Interviewer: The target is large ribosomal subunit protein bL21 from Ehrlichia canis: MFAVVETGGKQYKVKEQDVIRIEKLNASVGEEVTLSNVIALTDVNNNIVFTQSATVTASVLEQCRNDKIIIFKKKRRKNYRRKNGHRQYMTVLRVIKINNME

The starting design is an 80-residue minibinder: SEEEEIQEENENILIMLAVRAHLLAQEVLRGKKEKLPEIRRYLREAERQFRETKKMAPGLRRSVRASIRRARRVIREAAQ

Here is the predicted structure of the unmutated complex.
């Protein structure tokens, strides 16, 4: 069973126990959050159902920034073009449960 | 096995193409016809992946096909 959630303008295909990195949410590490913008999920027959009544429960594993690690991967003989100036905060979640509400 | 991993990846690609086409079709139904070139692109790739992805759960395959057909109908009607 999987769900497709939209958050931060992006879509994520998730299953229970998946770890995903999404746009920052205002939550503490260890907190459970509910993602309510579920676009689609699979039913018991593996049919894709487009719904607005499902939610995904996840726990926050980490609050982090994504952009700094990319800069140090290469020898300096190649000119590495950086995106200018903007660092993206990310929230790392573990998917606990996909809830199909009535 | 490597064959199973490739097949699963192809299924994921097809599923996400179908979902994106569905979302864009909803935008066209709301009046955003400037999205038509983007829907056509996603549908073209979804149809290609659908033909190439032979091994898929039958219920999932039917749902993907239906989603593609619905989005194609939206495009056809909006282009009149």
């Amino acid at each position: 069973m999987f769900a497709v959630v939209e958050t931060g303008g992006k879509q994520y295909k998730v299953k229970e126990q998946d770890v995903i990195r999404i746009e920052k949410l205002n939550a503490s590490v260890g907190e459970e959050v509910t993602l309510s913008n579920v676009i689609a999920l699979t039913d018991v027959n593996n049919n894709i159902v487009f719904t607005q009544s499902a939610t995904v429960t996840a726990s926050v594993l980490e609050q982090c920034r994504n952009d700094k690690i990319i800069i140090f991967k290469k020898k300096r003989r190649k000119n590495y073009r950086r995106k200018n100036g903007h660092r993206q905060y990310m929230t790392v979640l573990r998917v606990i449960k996909i809830n199909n509400m009535e | 096995s490597e064959e199973e991993e490739i097949q699963e990846e192809n299924e994921n690609i097809l599923i996400m193409l179908a979902v994106r086409a569905h979302l864009l079709a909803q935008e066209v139904l709301r009046g955003k016809k400037e999205k038509l070139p983007e829907i056509r692109r996603y549908l073209r790739e979804a149809e290609r992946q659908f033909r190439e992805t032979k091994k898929m759960a039958p219920g999932l395959r039917r749902s993907v096909r239906a989603s593609i057909r619905r989005a194609r109908r939206v495009i056809r009607e909006a282009a009149q």

Where do they meet?

Designer: Mostly on the target's strands. The binder's first helix lies against target Phe2, Val4, Ile39 and Phe50, a hydrophobic patch, and the polar Gln11 and Lys13. Its third helix and the preceding loop meet target Asn46, Asn47 and Ile48. All structures and outcomes here are computed, not measured.

Interviewer: What does the binder mutant Arg20Asn/His22Leu do?

Designer: It is predicted to bind far worse. In the starting design, Arg20 grazes target Gln11 and His22 rests on target Phe50. The mutant cannot be placed reliably on the target, and either mutation could be responsible.

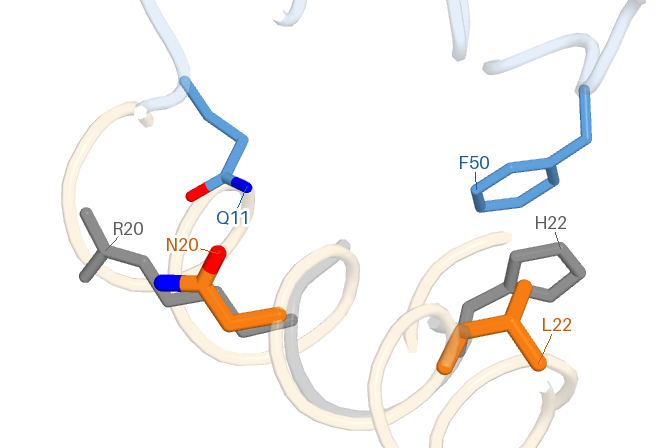
Arg20Asn/His22Leu with target Gln11 and Phe50, showing old side chains in gray, new ones in orange and target residues in blue. In every panel, a dashed line is a polar contact in that particular model; the description keeps to bonds found in a majority of the models.

Interviewer: And Asn12Asp/Leu60Ala?

Designer: It is predicted to be tolerated, without gain, so the starting design stays. Asp12 turns a hydrogen bond to target Lys13 into a salt bridge, while Ala60 gives up leucine's packing on target Asn46 and Ile48 and its backbone hydrogen bond. The effects may cancel.

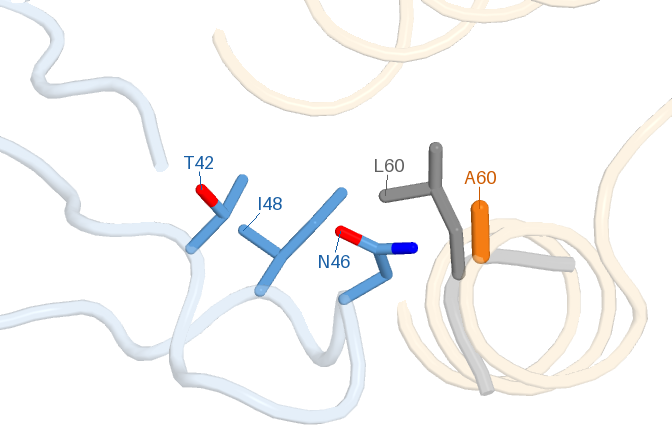
Leu60Ala with target Thr42, Asn46 and Ile48.

Interviewer: What about Leu23Phe/Gly59Asn?

Designer: Predicted binding is about the same, so neither is kept. Phe23 retains leucine's contact with target Ile39 and also reaches target Phe50. Where glycine hardly made contact, Asn59 hydrogen-bonds to the backbone of target Asn45 and leans on target Asn46. Extra contacts evidently need not bring a gain.

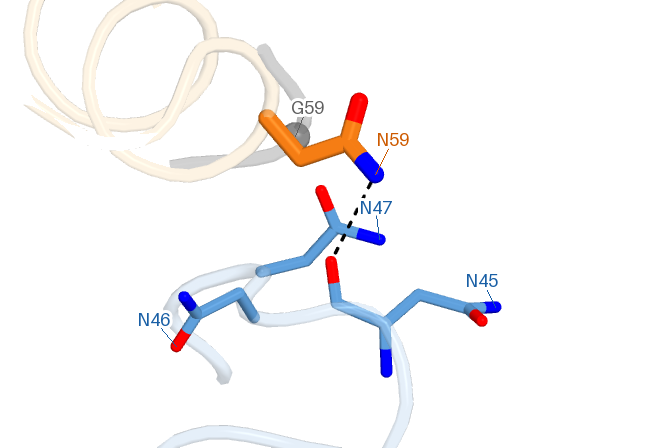
Gly59Asn with target Asn45, Asn46 and Asn47.

Interviewer: How does Val19Trp/Ser63Trp fare?

Designer: It is a large predicted loss, with no dependable binding geometry. Val19 sits against target Val4 and Phe50, and Ser63 hydrogen-bonds to the backbone of target Ile48. Tryptophan is probably too bulky for at least one of these places.

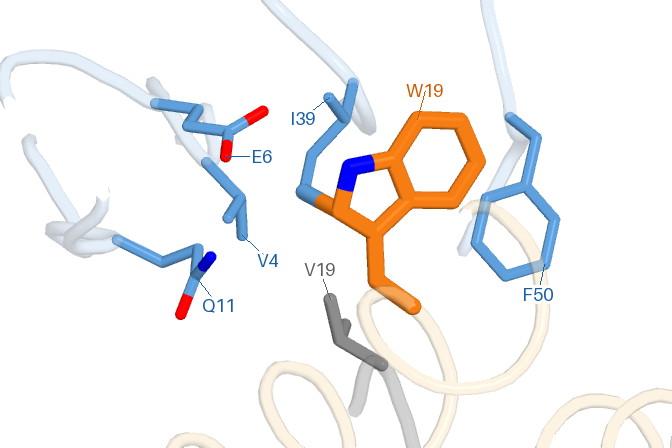
Val19Trp with target Val4, Gln11, Ile39 and Phe50.

Interviewer: And Ile15Phe/His22Met?

Designer: That is expected to hurt badly. The original Ile15 and His22 rest on target Phe2 and Phe50 respectively, so both mutations alter how the first helix meets aromatic rings. The mutant's placement is too uncertain to say more.

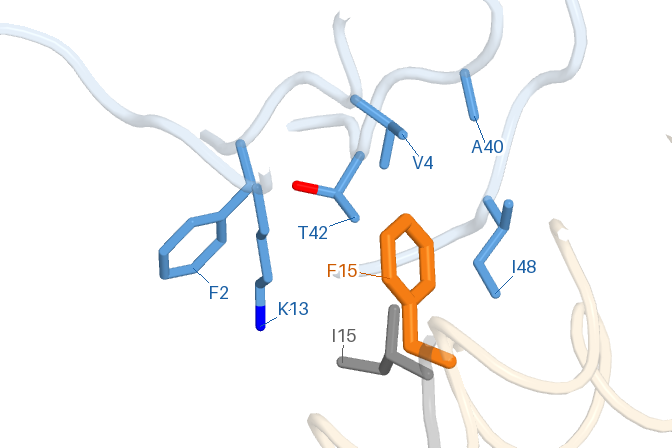
Ile15Phe with target Phe2, Val4, Lys13 and Ile48.

Interviewer: What happens with Ala57Glu/Leu60Thr?

Designer: It is predicted to bind better and becomes the best design so far. In the loop, Glu57 lies against target Asn46, as alanine did. Thr60 keeps leucine's backbone-to-backbone hydrogen bond with that residue and adds a side-chain bond to its backbone. A hydroxyl plausibly suits this exposed backbone, though the pair alone cannot assign credit.

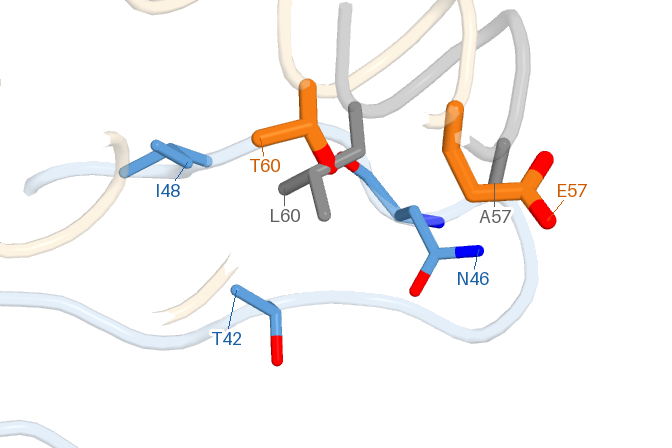
Ala57Glu/Leu60Thr with target Thr42, Asn46 and Ile48.

Interviewer: From there, what about Lys32Arg/Glu57Ala?

Designer: A predicted loss. Loop position 32 has no stable target contact either way. Ala57 only brushes target Asn46, and Thr60 loses its bonds to that residue's backbone, bonding to the side chain instead. Glu57 may help seat this region.

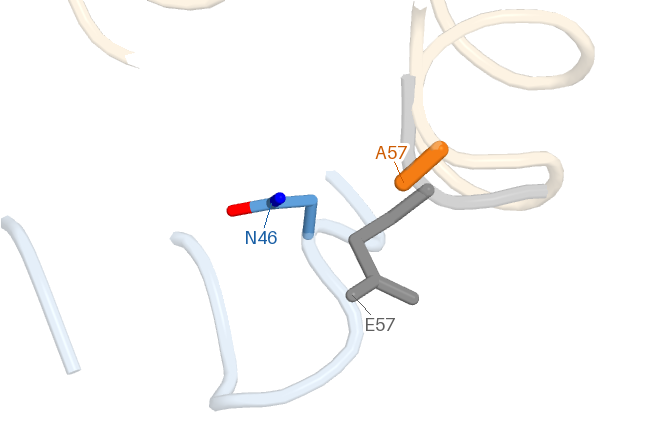
Glu57Ala with target Asn46.

Interviewer: And Asn12Asp/Ser67Ile?

Designer: This is a large predicted gain, and both mutations are carried forward. Asp12 again replaces a hydrogen bond to target Lys13 with a salt bridge. On the third helix, Ser67 scarcely reached target Phe50, whereas Ile67 nestles against target Ile48 and Phe50. Charge pairing and hydrophobic burial could both contribute.

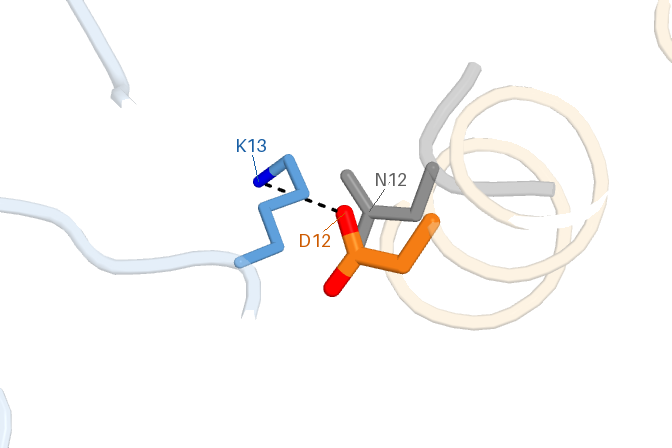
Asn12Asp with target Lys13.

Interviewer: How about His22Tyr/Thr60Leu?

Designer: It is predicted to be damaging. Tyr22 contacts target Phe50, as histidine does. Leu60 touches target Phe2 and Ile48 but forfeits threonine's hydrogen bonds to target Asn46, which suggests that hydrophobic contact is a poor substitute there.

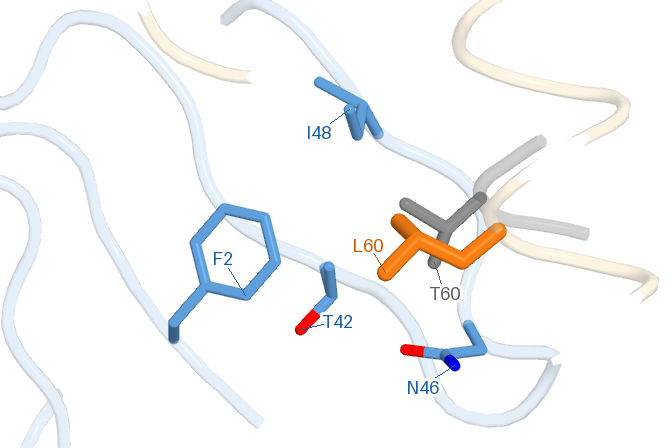
Thr60Leu with target Phe2, Asn46 and Ile48.

Interviewer: And Arg20Tyr/His22Tyr?

Designer: It is predicted to bind worse. Tyr20 hydrogen-bonds to target Gln11, as arginine does, and adds packing there, while Tyr22 stays on target Phe50. The contacts do not explain the loss.

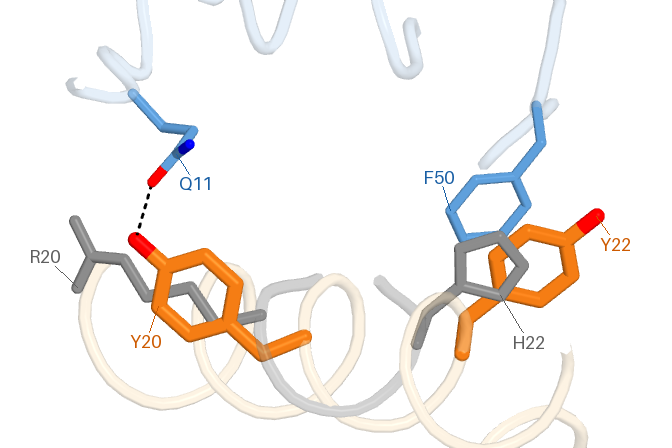
Arg20Tyr/His22Tyr with target Gln11 and Phe50.

Interviewer: What does Glu57Ala/Val64Thr do?

Designer: It is expected to hurt. Ala57 still touches target Asn46 but cannot make the hydrogen bond that Glu57 now forms there, a possible cause. Position 64 only skims target Ile48 either way. New first-helix contacts with target Lys74 and Lys75 do not compensate.

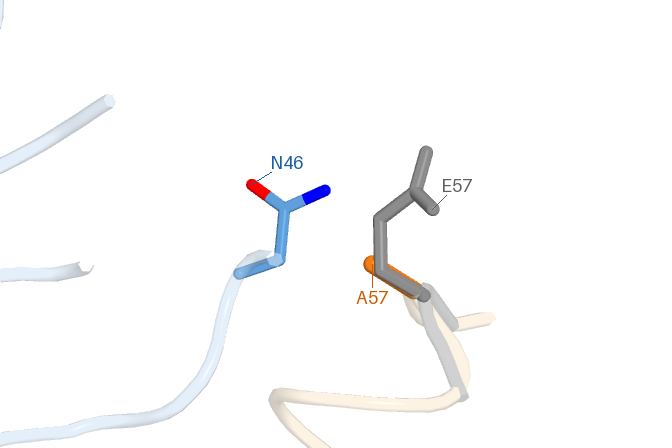
Glu57Ala with target Asn46.

Interviewer: And Val19Phe/Ser63Ile?

Designer: The predicted loss is large, and no trustworthy complex emerges. Val19 fits against target Val4, and Ser63 lies close enough to bond with the backbone of target Ile48. As with the tryptophans, crowding or the missing hydroxyl may be to blame.

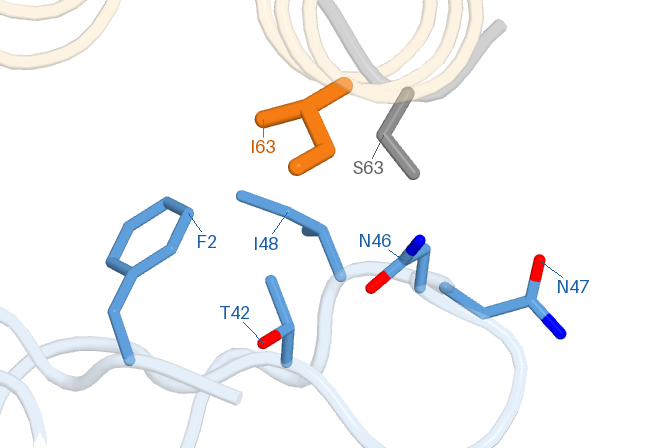
Ser63Ile with target Asn46, Asn47 and Ile48.

Interviewer: What about Met16Tyr/Ser63Phe?

Designer: It is predicted to bind far worse, with no reliable placement. Flexible Met16 spans target Val4, Gln11 and Lys13, which a rigid ring may not manage. Ser63's hydroxyl goes too, but that position is never changed alone, so its role remains an inference.

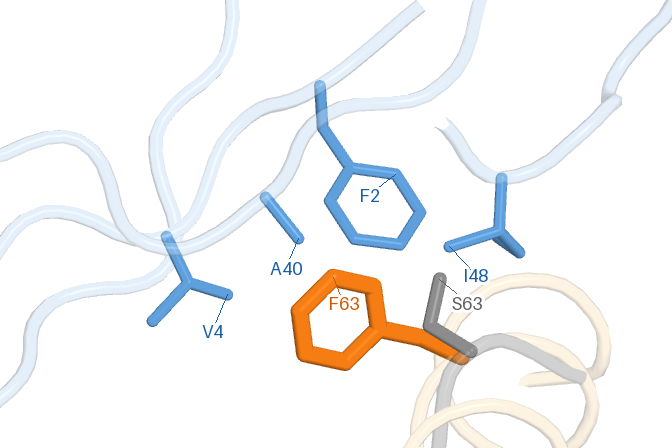
Ser63Phe with target Phe2, Val4, Ala40 and Ile48, the old binder overlaid on the new pose.

Interviewer: And Ile15Phe/Met16Leu?

Designer: That pair is predicted to be damaging. Phe15 leaves target Phe2 for target Val4, Thr42 and Ile48. Leu16 lacks methionine's contact with target Gln11, and the binder's Arg20 loses its hydrogen bond there. The new shapes may seat the helix less well.

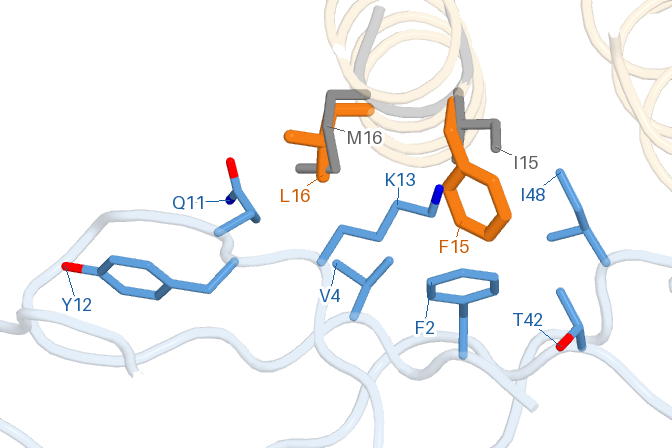
Ile15Phe/Met16Leu with target Phe2, Val4, Gln11, Lys13, Thr42 and Ile48.

Interviewer: What about Glu4Ala/Phe50Arg, meaning the binder's own Phe50?

Designer: It is expected to help slightly and becomes the best design so far. Neither position, on the first and second helices respectively, has a stable target contact before or after. Elsewhere, binder Glu8 gains a salt bridge to target Lys15, and binder Glu57 loses its hydrogen bond to target Asn46. Any benefit seems indirect.

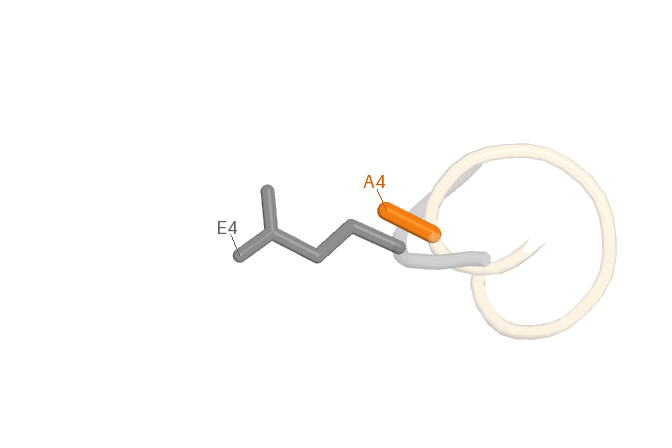
Glu4Ala, with no target residue near enough to draw.

Interviewer: And Ile6Arg/Ile13Arg?

Designer: It is predicted to be neutral and is not kept. Neither first-helix position holds on to the target as isoleucine or arginine, which probably explains the tolerance.

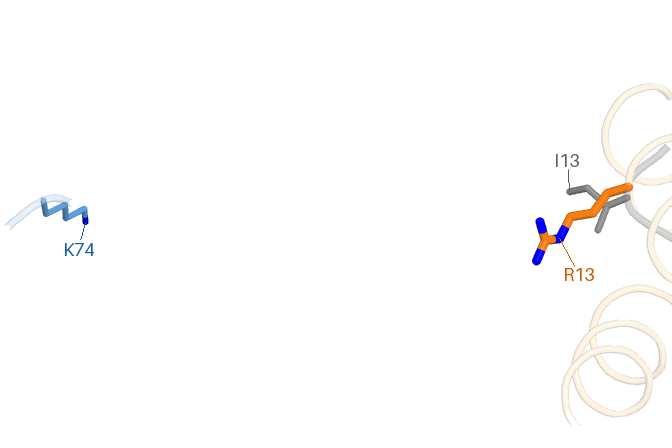
Ile13Arg with target Lys74.

Interviewer: How does Glu45Arg/Thr60Leu fare?

Designer: It is a predicted loss. Position 45, on the second helix, makes no lasting target contact either way. Leu60 again gains target Phe2 while losing the hydrogen bonds to target Asn46, strengthening the case for threonine.

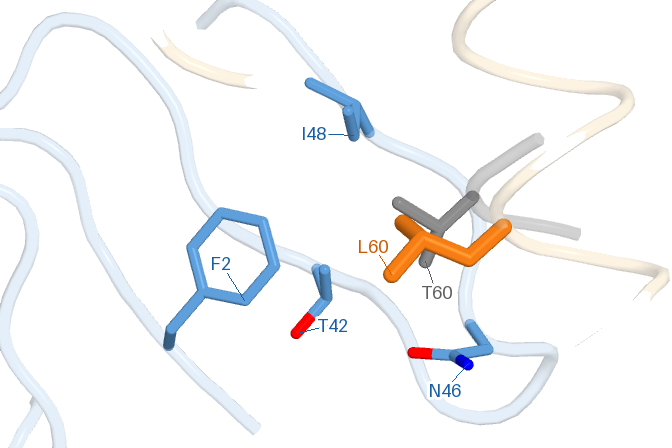
Thr60Leu with target Phe2, Asn46 and Ile48.

Interviewer: And Glu57Ala/Ile67Ser?

Designer: It is predicted to bind worse. Ala57 still lies against target Asn46, but Ser67 gives up isoleucine's packing on target Ile48 and Phe50. Uncovering that patch is a plausible cause, although Glu57Ala appears in other predicted losses too.

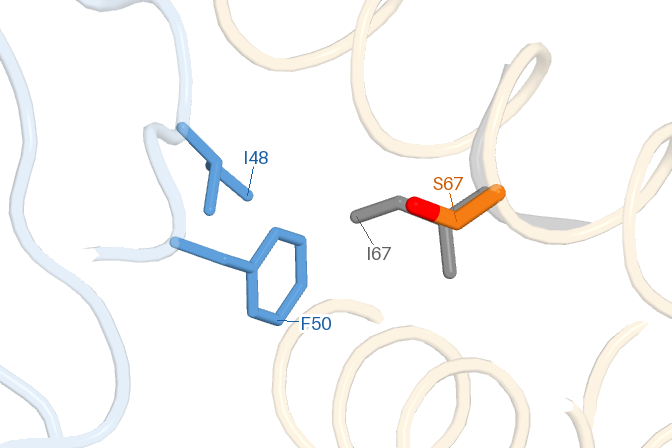
Ile67Ser with target Ile48 and Phe50.

Interviewer: Which design is best overall?

Designer: The one carrying Glu4Ala/Asn12Asp/Phe50Arg/Ala57Glu/Leu60Thr/Ser67Ile. It is predicted to bind far better than the start, with a confidently modelled interface. Its sequence is: SEEAEIQEENEDILIMLAVRAHLLAQEVLRGKKEKLPEIRRYLREAERQRRETKKMEPGTRRSVRAIIRRARRVIREAAQ

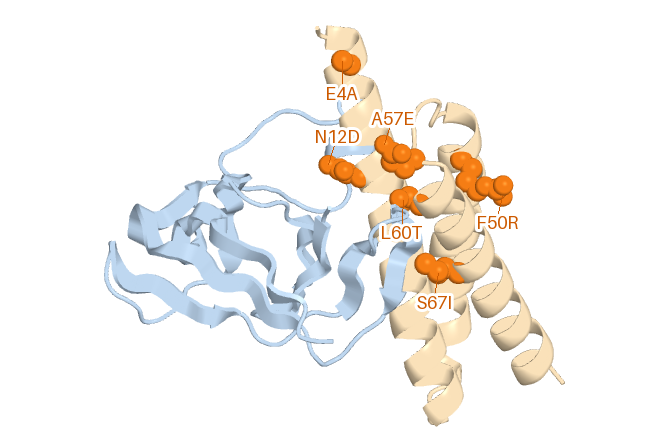
The final complex, with the target in pale blue, the binder in pale orange and side chains that differ from the start as orange spheres.

Interviewer: So what does this target want from a binder?

Designer: The predictions favor moderately sized hydrophobic side chains over its strands: binder Ile15 on target Phe2, Met16 and Val19 on target Val4, Leu23 on target Ile39, and Ile67 on target Ile48 and Phe50, a ring that binder His22 also covers.

Around these, they favor matched polar partners: acidic Asp12 and Glu8 for target Lys13 and Lys15, Arg20 for target Gln11, and Glu57 beside target Asn46. The small hydroxyl-bearing Thr60 and Ser63 bond to the target backbone at Asn46 and Ile48.

Because the mutations come in pairs, individual preferences are inferred. Still, the predictions argue against extra bulk at binder positions 15, 19 and 63, against replacing His22 or shortening Glu57 to alanine, and against trading Thr60's hydrogen bonds for more hydrophobic contact.